# A nanobody on the helical face of an ABM domain

The surface to keep in mind is a mostly helical face of an ABM domain-containing protein from Porphyromonadaceae. It offers exposed hydrophobic side chains, charged and polar neighbors, and an adjoining strand.

Target: MIRINVALRVKLENKEKLIEVLRELAVKSRQENGCIGYDIFSNMMEPDRLEIIETWANADVLETHRNTEHFIRLVPQMIALSEEKTTDKFTYEVI

Starting nanobody: QVQLQESGGGLVQAGGSLRLSCAVSGSLSSIYALGWYRQAPGKQREFVASILSSGTTFYRDSVKGRFTISRDNAKNTVYLQMNSLKPEDTAVYYCNALLLDDDILADPEVYWGQGTQVTVSS

Here is the predicted structure of the unmutated complex.
């Protein structure tokens, strides 16, 4: 399984707009075959920080995800609304 | 580095047509998608259309059947043919490029043009 953690920093004036983009991205990504989880988090200690936590079954479904209409449409909007973006990607097994 | 330059905007009457062009230059090898977004004053930038390197196209529902995205690989240019224009199509139109590396460990990169104004009068 693959875990992806995307940390975003946003100007507070743009936070609501970014959450709307992320909500649609999450809803549509959860419908994909091989999406185990796709969740949006607001950092309780840093109000300008959001995190996307994604879990994918394998690399093939993740490549399919990158080709979807919602990825192609929404990721550029997410990046444009963000001041910073960092990504961590992990392989793991549930023990 | 990718540079994007839009042209073809202007003033047009409702029901009219315009063709936008976006010239793409620089390091082109990783361009996965070229697209158009638009932004009206006081509104969020919204998706209009995208064309993938495969030729697959996506459209915002409200423009489907009226707008056509295309590309000319020999000229490194993407076009937006806009027909049956409505006043609600009035916006600044931005060309964008989405770069995806084959390595799934690499992050997507996005480049934007400066925009071209489209004004549709009633």
């Amino acid at each position: 399984m693959i875990r992806i953690n995307v940390a975003l920093r946003v100007k507070l004036e743009n936070k609501e707009k970014l959450i709307e983009v992320l909500r649609e991205l999450a809803v549509k990504s959860r419908q994909e075959n091989g999406c185990i989880g796709y969740d949006i988090f607001s950092n309780m200690m840093e109000p300008d920080r959001l995190e996307i936590i994604e879990t994918w079954a394998n690399a093939d479904v993740l490549e399919t995800h990158r080709n979807t209409e919602h990825f192609i449409r929404l990721v550029p909007q997410m990046i444009a609304l963000s001041e910073e973006k960092t990504t961590d990607k992990f392989t793991y097994e549930v023990i | 580095q990718v540079q994007l330059q839009e042209s073809g905007g202007g003033l047009v009457q409702a029901g009219g047509s315009l063709r936008l062009s976006c010239a793409v230059s620089g390091s082109l090898s990783s361009i996965y998608a070229l697209g158009w977004y638009r932004q009206a004053p006081g509104k969020q930038r919204e998706f209009v259309a995208s064309i993938l390197s495969s030729g697959t196209t996506f459209y915002r529902d409200s423009v489907k059947g009226r707008f056509t995205i295309s590309r000319d690989n020999a000229k490194n240019t993407v076009y937006l043919q806009m027909n049956s224009l409505k006043p609600e199509d009035t916006a600044v139109y931005y060309c964008n490029a989405l770069l995806l590396d084959d390595d799934i460990l690499a992050d997507p990169e996005v480049y934007w043009g400066q925009g071209t104004q489209v004004t549709v009068s009633s």

Numbering is sequential along each chain. Every structure and outcome here was computed, and none was measured.

At the start, the nanobody gathered Y32, L52, F58 and L98 around target I72. Its V110 and W112 covered target P76, while D107 formed salt bridges with target K85 and K89. Each trial mutated the baseline, meaning the best design so far.

## Trial 1: D101Q

D101Q, in CDR3, left predicted affinity about the same. Both residues hydrogen-bonded to target R66 through their backbone, which probably explains why the negative charge was dispensable. We still had the starting baseline.

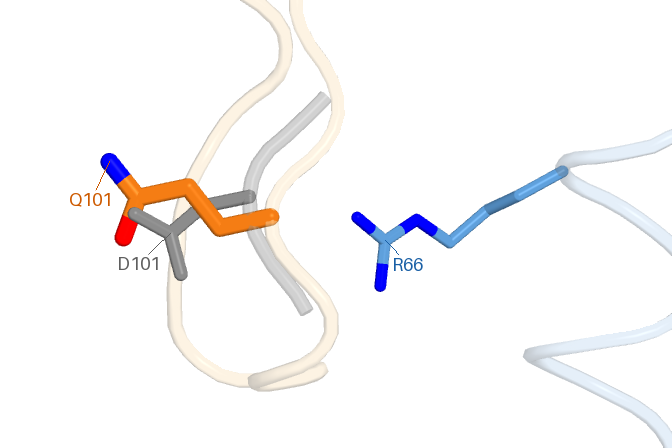
D101Q beside target R66, with the old side chain gray, the new one orange and target residues blue. These views use one predicted model apiece and draw its polar contacts as dashes; the text follows the consensus of the predictions, so the two can differ.

## Trial 2: L98R

L98R, also in CDR3, underperformed badly in silico and was dropped. Leucine had rested against target I72, whereas the arginine variant could not be placed reliably. A long, charged side chain plausibly clashed with this hydrophobic patch.

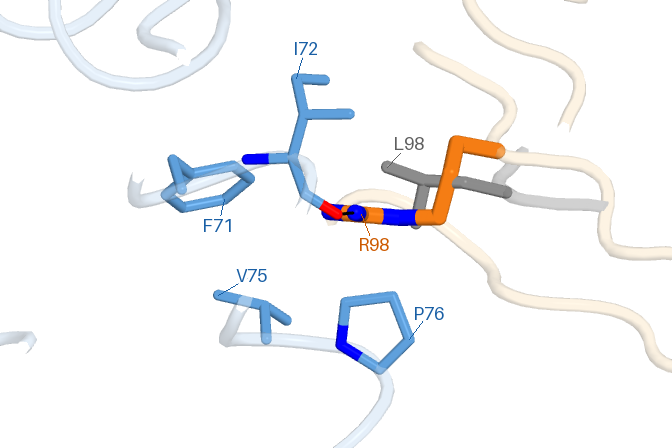
L98R with target F71, I72, V75 and P76.

## Trial 3: F58H

With F58H, in CDR2, predicted binding hardly changed, so phenylalanine stayed. The smaller, more polar histidine still touched target E69 but lost I72, while binder I104 picked up target L62. This particular contact with I72 seemed expendable.

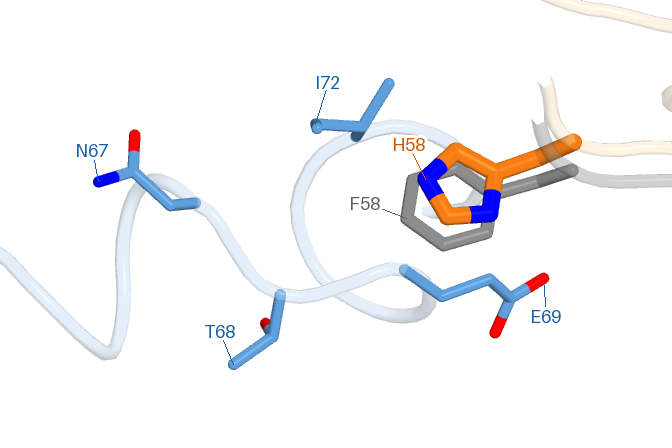
F58H with target N67, T68, E69 and I72.

## Trial 4: L52Y

The calculation was indifferent to L52Y, in CDR2, and the baseline stood. Tyrosine lay against target I72 as leucine had, suggesting room for a ring. Elsewhere, binder I104 reached target E63, while binder L100 lost target F71 and binder D107 lost its hydrogen bond to target T87.

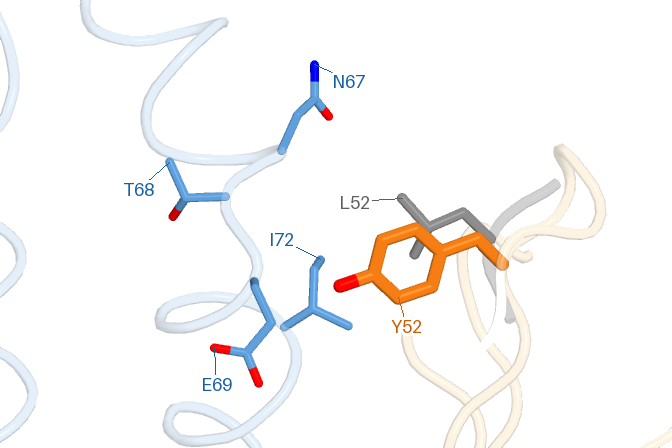
L52Y with target N67, T68, E69 and I72.

## Trial 5: F58Y/V110T

F58Y/V110T, spanning CDR2 and CDR3, outperformed the baseline in silico and replaced it. Tyrosine kept the ring's contacts with target E69 and I72, added T68, and hydrogen-bonded to the backbone of N67. Threonine, shaped like valine but more polar, held target P76 and released I79. Because the mutations arrived together, this trial could credit neither alone.

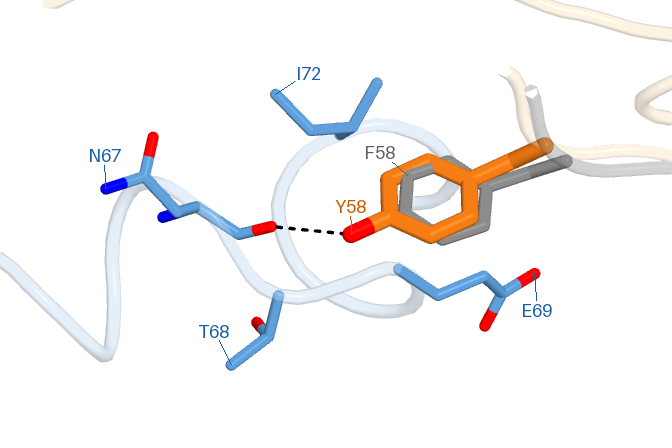
F58Y with target N67, T68, E69 and I72.

## Trial 6: Y58R

Y58R made little difference to predicted affinity and was not kept. Arginine retained only target E69, giving up T68, I72 and the hydrogen bond to N67. Binder A33 also lost target I72, while binder P108 gained target F71. Notice the contrast with position 98: here, a positive charge was tolerated.

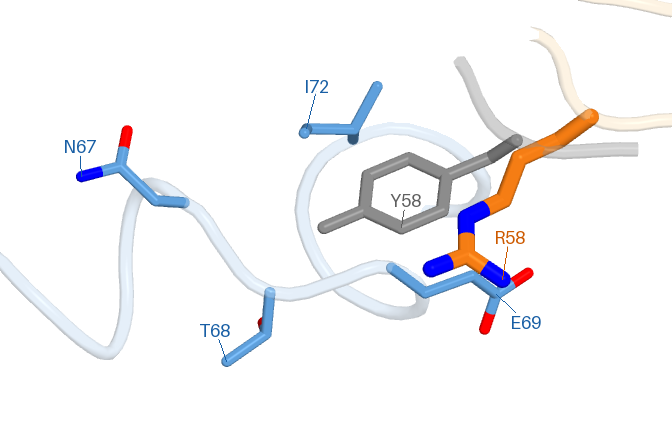
Y58R with target N67, T68, E69 and I72.

## Trial 7: T110R

Predicted binding was far weaker with T110R, so threonine remained. It had sat against target P76, but arginine yielded no dependable model of the complex. Bulk, charge or both may have been too much against that helix.

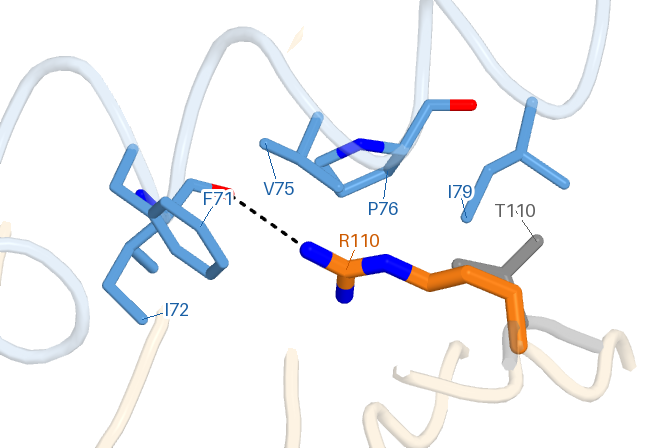
T110R with target F71, I72, V75, P76 and I79.

## Trial 8: S50G

S50G, in CDR2, was disfavored by the calculation and set aside. Serine had only grazed target I72, and glycine made no consistent contact. Binder T110 gained target I79, but binder Y58 slipped off target T68 and I72. Perhaps serine helped support the neighboring binding surface.

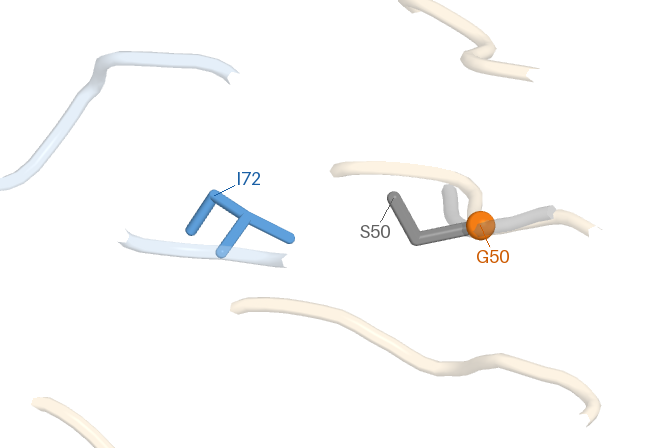
S50G beside target I72.

## Trial 9: L105I

L105I, in CDR3, performed on a par with the baseline in silico and was not adopted. Isoleucine lost leucine's packing against target K89 but preserved the backbone hydrogen bond to it, suggesting that this packing contributed little.

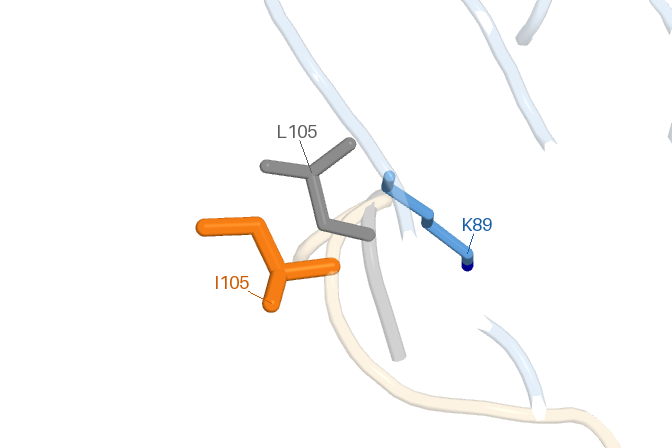
L105I beside target K89.

## Trial 10: T110W

T110W was expected to reduce affinity sharply and was discarded. Yet tryptophan touched more of the target, adding V75 and I79 to P76. Meanwhile, binder Y58 lost target T68, I72 and its hydrogen bond to N67. The large ring may have shifted the whole nanobody, and together with arginine it pointed to a size limit here.

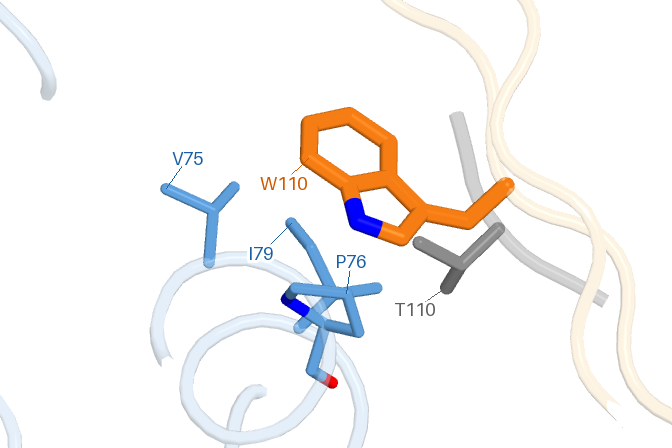
T110W with target V75, P76 and I79.

## Trial 11: I104L

Predicted affinity held steady with I104L, in CDR3, and the baseline did not change. Leucine kept target A59, traded L62 for E63 and R66, and made a backbone hydrogen bond to K89. Binder L105 stopped packing against that lysine. Either aliphatic shape apparently fit.

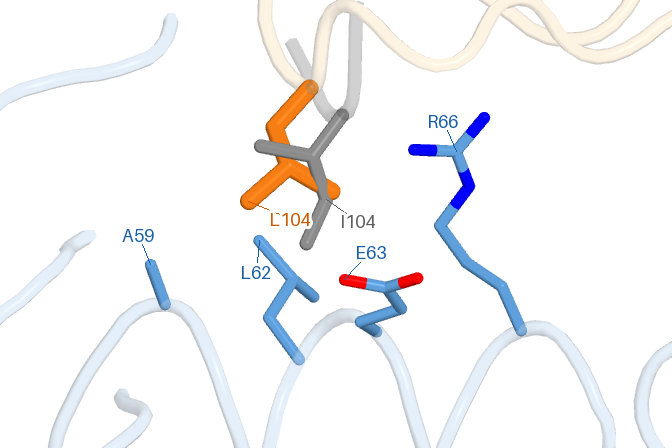
I104L with target A59, L62, E63 and R66.

## Trial 12: Y58F

Reverting with Y58F left predicted binding essentially level, and tyrosine stayed. Phenylalanine kept target E69 and I72 but lost T68 and the hydrogen bond to N67. The hydroxyl therefore seemed to be worth little, hinting that V110T contributed to the gain in trial 5.

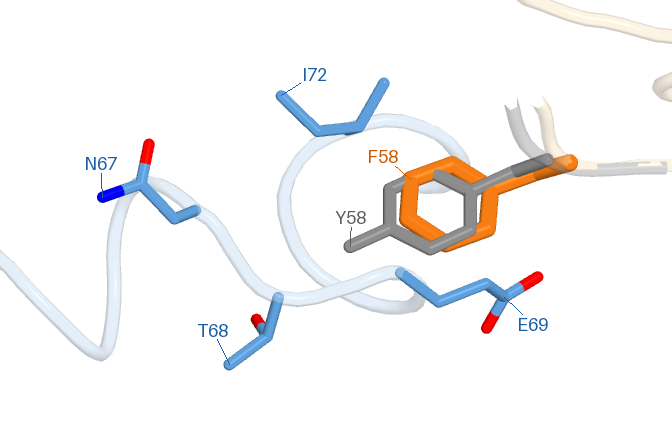
Y58F with target N67, T68, E69 and I72.

## Trial 13: S50E/L52E

The CDR2 pair S50E/L52E was strongly disfavored by the calculation and abandoned. Both glutamates lay against target I72, which serine had brushed and leucine had covered. Binder A33 lost that residue, and the framework lost hydrogen bonds from Y37 to target I72 and from R45 to target Q77. Burying carboxylates against a hydrophobic side chain was probably costly, though neither mutation was tested alone.

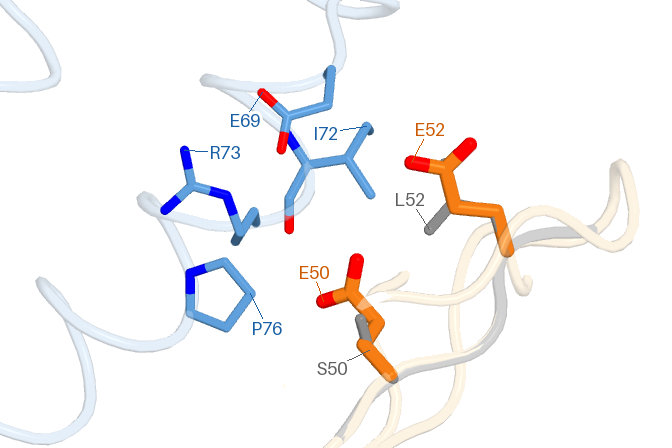
S50E/L52E with target E69, I72, R73 and P76, the old binder overlaid on the new pose.

## Trial 14: T57I

T57I, in CDR2, gave higher predicted affinity and became the baseline. Neither threonine nor isoleucine made sustained contact with the target, so the contacts did not explain the gain. An effect on the nanobody's local conformation was possible but unproven.

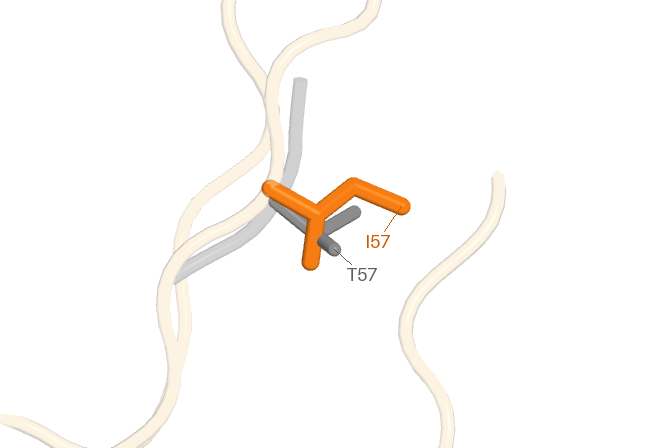
T57I, with no target residue close enough to be drawn.

## Trial 15: L52I/Y58I

L52I/Y58I underperformed in silico and was not carried forward. Both isoleucines touched target I72, and I58 kept E69, but tyrosine's contact with T68 and hydrogen bond to N67 disappeared. Binder A33 and P108 also lost target I72 and I79, respectively. Branching near the backbone may have fit poorly at either position.

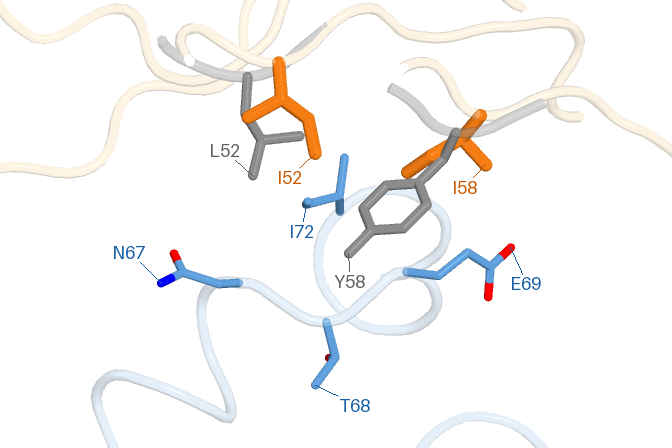
L52I/Y58I with target N67, T68, E69 and I72.

## Trial 16: Y32H

Y32H, in CDR1, was expected to enhance affinity and became the baseline. Histidine preserved tyrosine's hydrogen bonds to target N67 and the backbone of R66, while shedding its packing on R66 and I72. Binder L98 gained target F71 and P76, so the smaller ring may have let CDR3 settle closer.

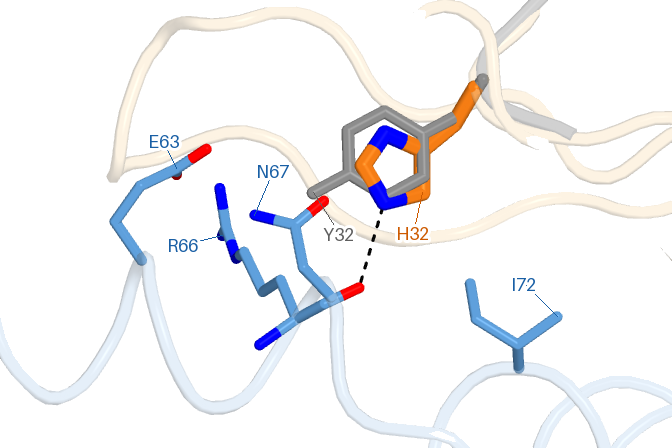
Y32H with target E63, R66, N67 and I72.

## The best design

The best design carried Y32H/T57I/F58Y/V110T. It far outperformed the starting nanobody in silico, and its interface was modelled with confidence.

Final nanobody: QVQLQESGGGLVQAGGSLRLSCAVSGSLSSIHALGWYRQAPGKQREFVASILSSGTIYYRDSVKGRFTISRDNAKNTVYLQMNSLKPEDTAVYYCNALLLDDDILADPETYWGQGTQVTVSS

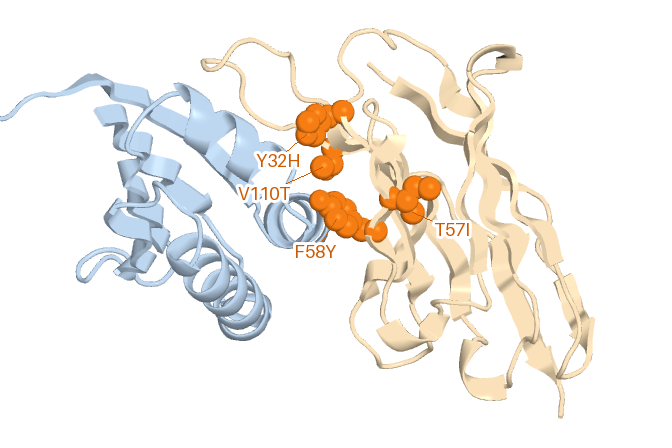
The final complex, with the target pale blue, the binder pale orange and side chains that differ from the start as orange spheres.

## What this target wants

The predictions favor uncharged, largely hydrophobic cover over target F71, I72 and P76, supplied by binder A33, L52, L98 and L100, with framework Y37 and W112 alongside. Around that patch they favor polar partners: histidine at binder position 32 for target R66 and N67, the CDR3 backbone for R66 and K89, and binder D107 for a salt bridge with K89.

They also favor a compact side chain such as threonine at binder position 110, serine at 50 and, for unclear reasons, isoleucine at 57. Position 58 accepted aromatic rings or arginine, and 104 and 105 accepted leucine or isoleucine.

The calculations argue against arginine at 98, bulk at 110, glycine at 50, paired glutamates at 50 and 52, and paired isoleucines at 52 and 58. Above all, they favor side chains that fit without disturbing the rest of the interface, even when a larger one would touch more of the target.